# Pairing with an exposed strand edge beside an acidic rim: a minibinder against RimI-type acetyltransferase

The target is ribosomal protein S18-alanine N-acetyltransferase from Alphaproteobacteria, an enzyme that acetylates the N-terminal alanine of a ribosomal protein. The site poses a mixed chemical problem. A strand offers backbone groups that want pairing, a tryptophan and other nonpolar side chains want burial, and a scatter of acids wants positive charge, although a few basic residues sit among them. A binder has to satisfy all three without spoiling one to serve another.

Target sequence: MTNSAISEMPEQWEKGFEALAQIHAQAFSVQGDRPWAAHELRDIVESAGCQTYFEYADDLITGFILTRAVCDEAELITIAVTPDSQKRGTGGRLLDHVTRVLSDQGVKRLFLEVREDNVAAIKLYRSRGFEDVGRRAAYYQTQGGNRVDALCFALILGD

Starting minibinder, 72 residues: MSLAERAYRKFKEFVKEELGDEYDPSKSRIYESFQRVEYEDGSYEFIFDFLLVRLDTGSEYELRESFRPEEL

Structure prediction before any mutation:
Amino acid sequence: MTNSAISEMPEQWEKGFEALAQIHAQAFSVQGDRPWAAHELRDIVESAGCQTYFEYADDLITGFILTRAVCDEAELITIAVTPDSQKRGTGGRLLDHVTRVLSDQGVKRLFLEVREDNVAAIKLYRSRGFEDVGRRAAYYQTQGGNRVDALCFALILGD
Amino acid sequence: MSLAERAYRKFKEFVKEELGDEYDPSKSRIYESFQRVEYEDGSYEFIFDFLLVRLDTGSEYELRESFRPEEL
């Protein structure tokens, strides 16, 4: 049995950030991005304008999203889903929840950036109505030393 | 314990009290959100949103609550 960091339900604030850091590290380890430490996540989560969204199933955190908003626009800072919950619709359900919450708050547009080689995430975003709005050339560095572009997407919320 | 953590603990107590026996994480999919909102006069509050979907019945329960620092 692999103990792949299924985390306890975050009844305690500090343990919640440790769980989020583990989920983030698991979701992004193959991309070569630096995982965020628990204290970095706490700083983001506790900052003004930032909003954190969790999904739990069976007392276990299955994924989370962080957004930051200014006025009527928001940016998806990160989305991470545990390996055990990938391809089970968690990412889509989380995005649906985020869209509902942000729209109720009067946010008009949600932006994000994604590596061009993250095919699964791109499919997910397009399935939820995100559209291409730009590109940043050679924005990310891969593990092999190559660079990939960042695709920029936006979703129109309400109106 | 930070004010954010105190607010979070109070919110979890509020959810359990409001939902009673319907609060069953082992049979549910739960969505939570958290933010700290600052107002023009410099005051702020912690706002929590909660959605529980019972997987056995399909019933949904939505709760929202906020806490200002002086309540914590």

No experiment stands behind this review: the structures and the effects on binding are all model predictions.

In the starting model, the binder's first strand, roughly R29 to R36, paired with target strand C50 to Y56. Its first helix lay against target W13, with A4, E5 and Y8 touching that ring. Target acids E11, E14, E55, D58 and D59 lay around the contact area, with R93 and H97 near E55. The starting design was the first reference, and each swap was judged against the reference of its moment.

## F34M

Binding by the F34M mutant was predicted to trail that of the reference. F34, in the binder's first strand, packed on target W13 and V45 while its backbone paired with T52. M34 kept the backbone bond and the W13 contact but exchanged V45 for F54, and A4 lost its touch on W13. The flexible methionine probably filled the aromatic ring's place less well. The starting design remained the reference.

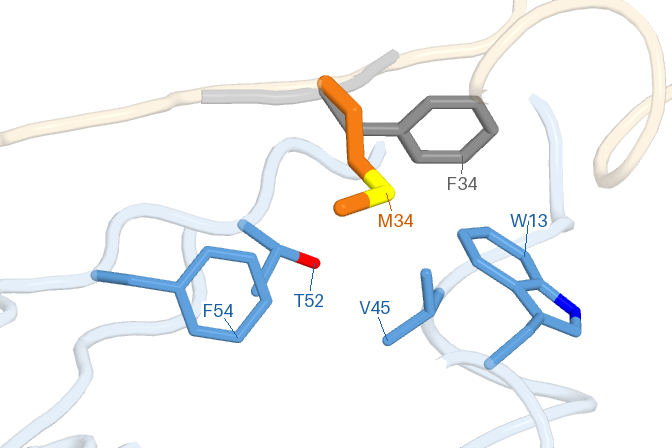
Close-up of F34M with target residues W13, V45, T52 and F54; the old side chain is gray, the new one orange and the target's residues blue. Dashes in these pictures mark polar contacts in a single prediction; a bond that most other predictions lack is treated as absent in the text.

## R6K

Under R6K, the predicted affinity of the binder did not move. This helix position had no steady contact with the target as arginine, and gained none as lysine. The swap also kept the positive charge, so there was little at the interface for it to change. The reference stayed as it was.

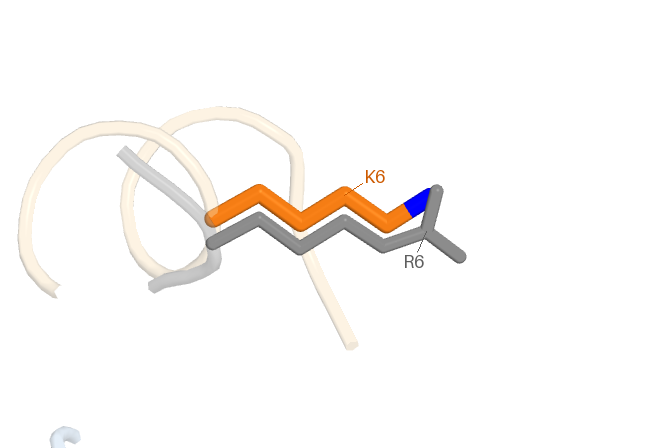
Close-up of R6K, where no target residue is close enough to be drawn.

## R29S

The predicted interface of the R29S mutant was likely worse than that of the reference. R29, at the start of the binder's strand, packed on target E55 and R93 and formed a salt bridge with E55, despite lying close to the like charge of R93. S29 only grazed Y56 and A57. Serine is short and uncharged, so the loss of the salt bridge is a plausible reason for the decline. R29 was retained.

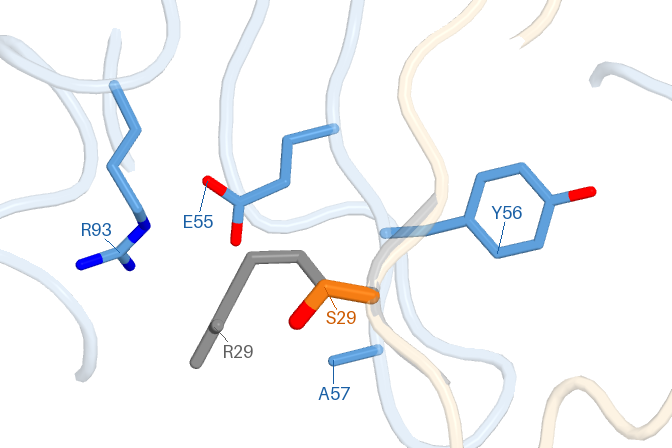
Close-up of R29S with target residues E55, Y56, A57 and R93.

## E5M

With E5M in place, the reference was predicted to remain the better binder, by a wide margin. E5, on the first helix, had packed on target W13. For the mutant, the model could not settle on a placement it trusted, so no new contacts can be read. Methionine might have seemed a natural partner for tryptophan, and the old contact alone does not explain so large a drop. The reference was unchanged.

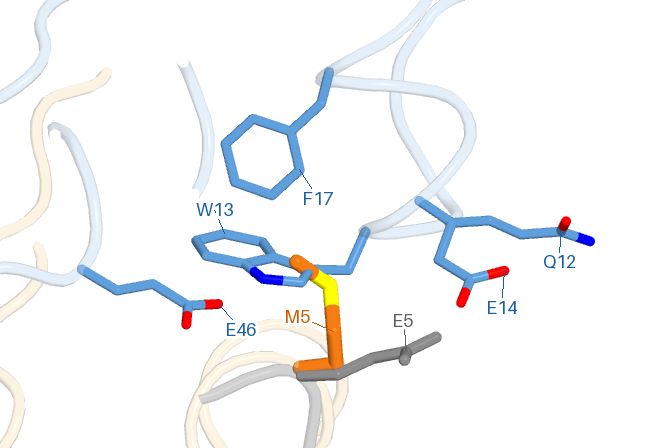
Close-up of E5M, laid onto the earlier design's pose, with target residues Q12, W13, E14, F17 and E46.

## E5N

Within the binding region, E5N strongly disfavored predicted binding to the target. The starting point was the same glutamate against W13, and again no dependable placement emerged. Asparagine is polar where methionine is not, but both lack glutamate's negative charge. That shared loss may matter, though the reference model showed no salt bridge at E5 to prove it. E5 stayed.

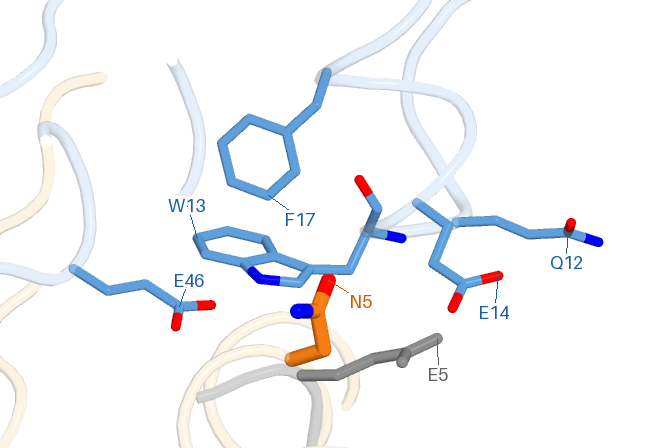
Close-up of E5N, laid onto the earlier design's pose, with target residues Q12, W13, E14, F17 and E46.

## F34L

Binding by the F34L mutant was predicted to fall far behind that of the reference. L34 kept the backbone bond with target T52 but lost the packing on both W13 and V45. Elsewhere, A4 came away from W13 and E32 lost its hydrogen bond to Y56. Leucine is nonpolar but has no aromatic ring, which probably left the pocket less well filled. The reference kept F34.

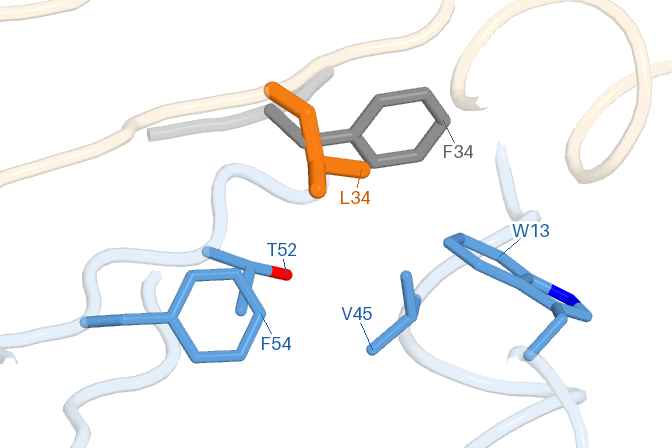
Close-up of F34L with target residues W13, V45, T52 and F54.

## P25V

Under P25V, predicted affinity stayed about level. P25 lies in the loop leading into the binder's first strand, where its backbone bonded with that of target D58. V25 lost that bond and made only loose contact with D58 and D59. The prediction barely registered the loss, which suggests that this single bond contributed little. The swap was not carried forward.

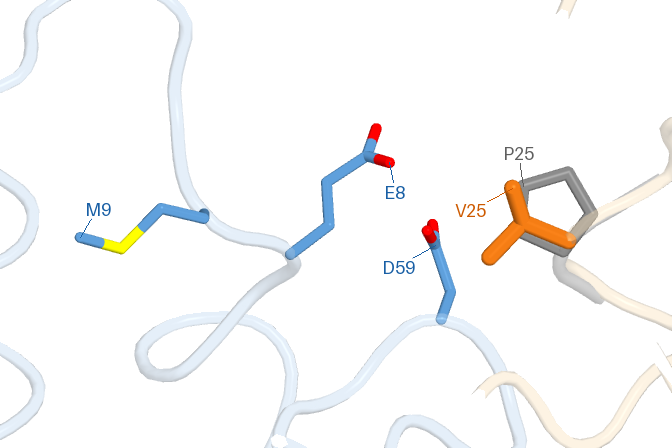
Close-up of P25V with target residues E8, M9 and D59.

## S26A

The predicted interface of the S26A mutant was likely equal to that of the reference. S26, next along the same loop, brushed target D58 and D59, and A26 did the same. Removing the hydroxyl cost no listed hydrogen bond, consistent with the flat result. Serine remained in the reference.

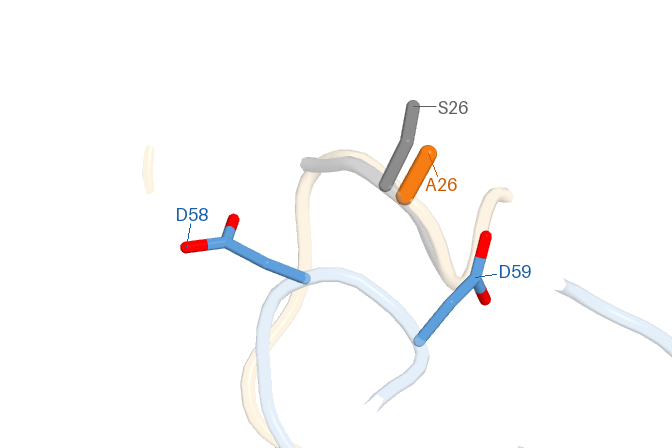
Close-up of S26A with target residues D58 and D59.

## R36K

With R36K in place, the reference was predicted to be outperformed as a binder of the target. R36, at the far end of the binder's first strand, had only loose contact with target E46, A48, G49 and C50. K36 kept the positive charge, and its backbone bonded with that of G49. That extra pairing may account for the gain. The R36K design became the new reference.

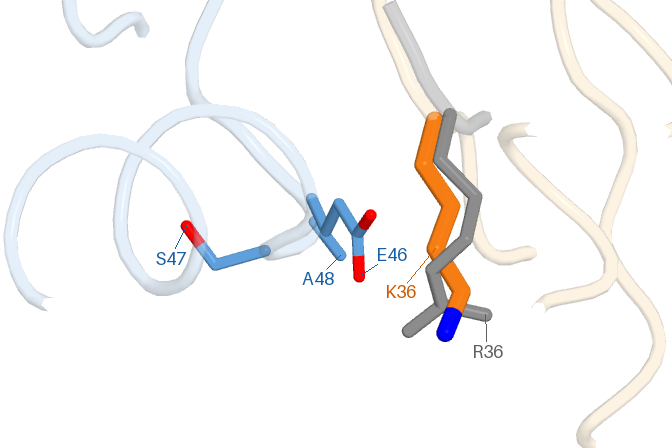
Close-up of R36K with target residues E46, S47 and A48.

## F34L on the K36 background

Within the binding region, F34L again strongly disfavored predicted binding, now measured against the K36 reference. This time L34 kept every listed contact of F34: packing on target W13 and V45, and the backbone bond with T52. L51 even gained a contact with H97, and E62 moved out of the like-charge neighborhood of D104. The contacts therefore do not explain the large drop; loss of the aromatic ring remains a possible cause. F34 was kept.

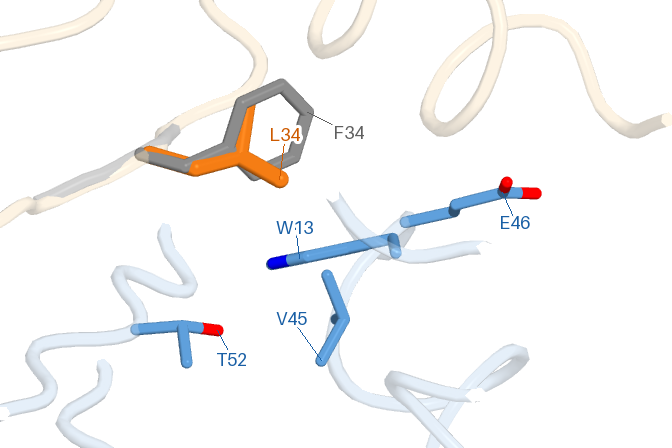
Close-up of F34L with target residues W13, V45, E46 and T52.

## Y8F

Binding by the Y8F mutant was predicted to surpass that of the reference. Y8, on the first helix, packed on target W13. F8 held that contact and added F54. The swap removed a hydroxyl that had no listed hydrogen bond, and a wholly nonpolar ring probably suits these aromatic neighbors better. F8 joined K36 in the reference.

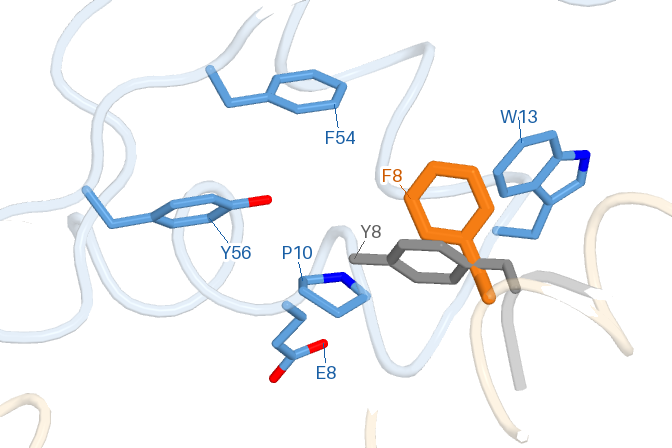
Close-up of Y8F with target residues E8, P10, W13, F54 and Y56.

## P25K

Under P25K, predicted affinity moved downward. In the current reference P25 packed on target D59. K25 packed on E8 and D59 and formed salt bridges with both; F8 also reached P10, and Y23 gained a hydrogen bond to E8. On paper this is a richer interface, so the contacts do not explain the decline. Proline was retained.

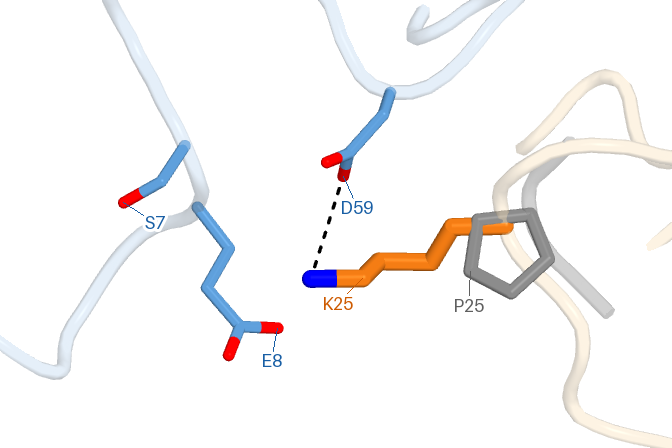
Close-up of P25K with target residues S7, E8 and D59.

## R29Q

The predicted interface of the R29Q mutant was likely worse than that of the reference. R29 still packed on target E55 and R93, with its salt bridge to E55. Q29 kept a hydrogen bond to E55 but lost the packing and, being neutral, the salt bridge. As with serine, the missing charge is the likeliest reason. The reference kept arginine.

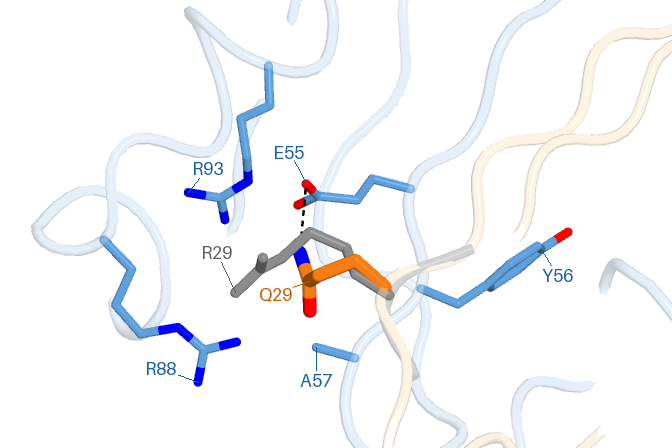
Close-up of R29Q with target residues E55, Y56, A57, R88 and R93.

## I30V

With I30V in place, the reference was predicted to be matched as a binder of the target. I30 packed on target Y56 and paired with it through the backbone; V30 did both as well. The two side chains are similar in shape and differ by one carbon, which fits the flat result. Isoleucine stayed.

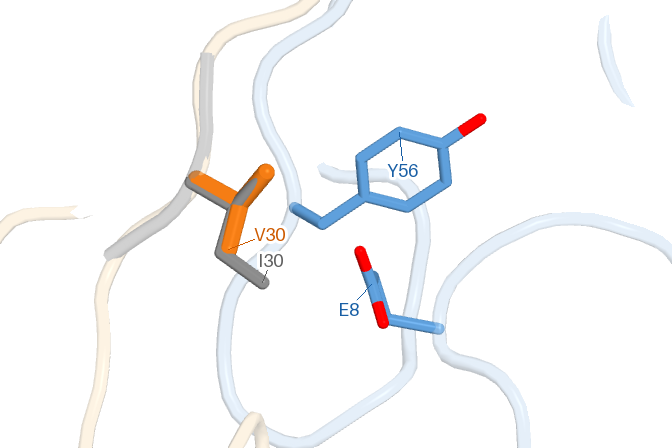
Close-up of I30V with target residues E8 and Y56.

## E32A

Within the binding region, E32A disfavored predicted binding to the target. E32, in the middle of the binder's strand, paired with target F54 through its backbone, and A32 preserved that bond. F34 even gained packing on W13. The listed contacts give no reason for the loss, although alanine did remove a charged, polar side chain. E32 was kept.

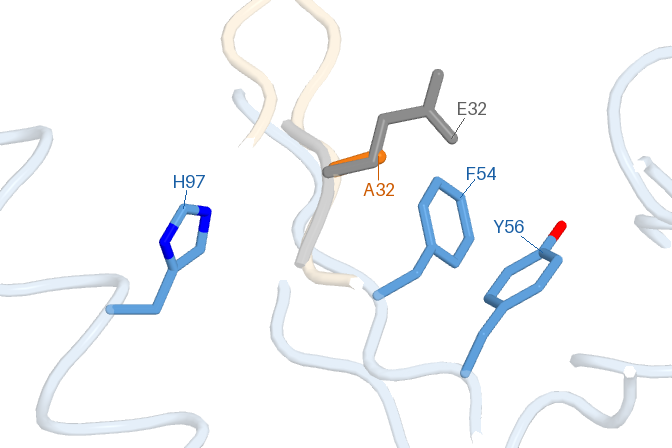
Close-up of E32A with target residues F54, Y56 and H97.

## S33V

Binding by the S33V mutant was predicted to surpass that of the reference by a large margin. S33 packed on target Y53; V33 packed on Q51 and Y53, and the whole pose shifted. A4 now met F17, while E5 met G16 and hydrogen-bonded to the backbone of F17. In exchange, Y31 lost its hydrogen bonds to E55 and R93, and Q35 lost its bond to Q51. Valine's larger nonpolar surface probably helped, but its share cannot be separated from that of the shift. V33 entered the reference.

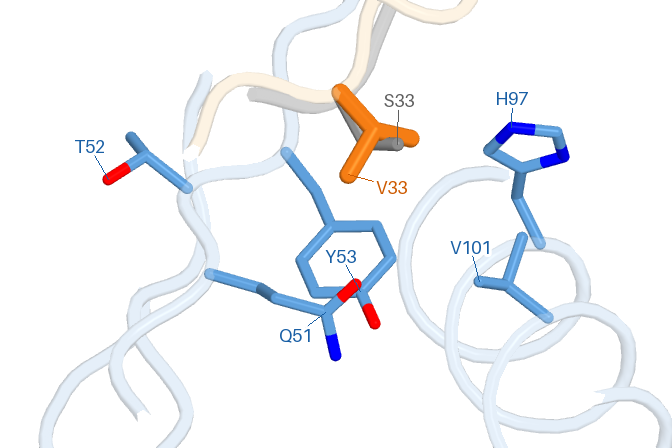
Close-up of S33V with target residues Q51, T52, Y53, H97 and V101.

## K12Y

Under K12Y, predicted affinity moved sharply downward. K12, on the first helix, formed salt bridges with target E11 and D59. The tyrosine mutant yielded no placement the model could trust, so its contacts cannot be judged. Tyrosine cannot replace lysine's positive charge beside two acids, which is a likely part of the problem. K12 was retained.

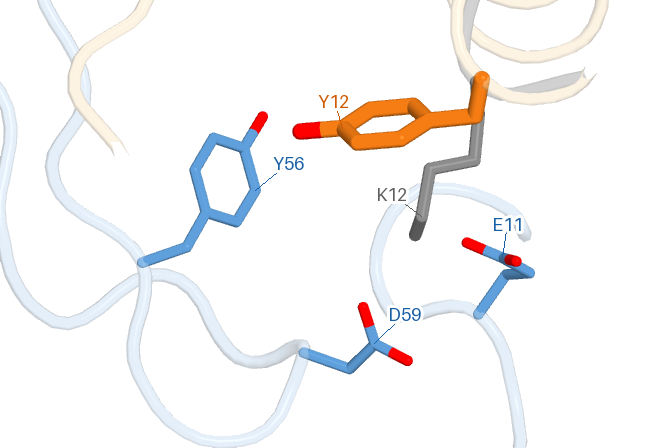
Close-up of K12Y, laid onto the earlier design's pose, with target residues E11, Y56 and D59.

## The resulting design

The best design overall was the S33V mutant, which carries Y8F/S33V/R36K relative to the start. It was predicted to bind far better than the starting design, with a confidently modelled interface.

Best design: MSLAERAFRKFKEFVKEELGDEYDPSKSRIYEVFQKVEYEDGSYEFIFDFLLVRLDTGSEYELRESFRPEEL

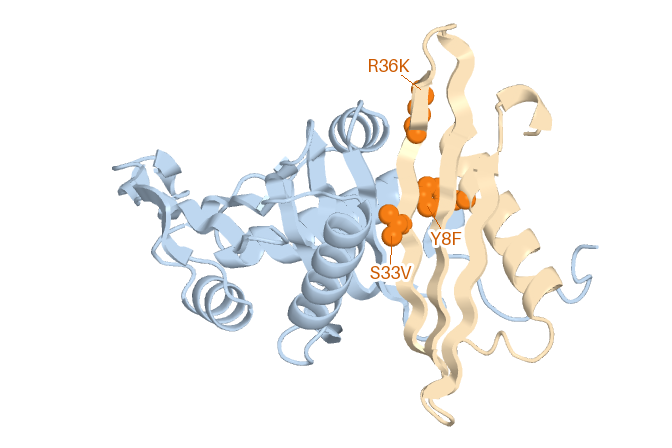
The whole final complex, with the target pale blue, the binder pale orange, and the side chains that differ from the start as orange spheres.

## What this target wants from a binder

The predictions favor a strand that pairs with target residues T52 to Y56 and carries the right side chains along it. Position 34 wants phenylalanine: methionine was worse and leucine far worse on two backgrounds, even when leucine's contacts looked intact. Position 29 wants arginine facing E55, since neither serine nor the polar glutamine sufficed. Position 33 favors valine over serine, with the caution that the pose moved too. Glutamate at 32 is worth keeping, though the reason is unclear. At 36, lysine was preferred to arginine, and in the final model it forms a salt bridge with E46.

On the helix, position 8 favors phenylalanine against W13 and F54. Position 5 wants glutamate; neither a nonpolar nor a neutral polar replacement was tolerated. Position 12 is best left as lysine near E11 and D59, though only tyrosine was tried there. R9 and K16 also form salt bridges with target acids, E14 and E11, in the final model, but were never tested.

Positions 6, 26 and 30 tolerated the one conservative swap tried at each. Position 25 accepted valine but not lysine, a warning against adding charge merely because an acid is nearby. The predictions advise against trimming the ring at 34, neutralizing R29, or replacing E5, and against judging a swap by its contact list alone.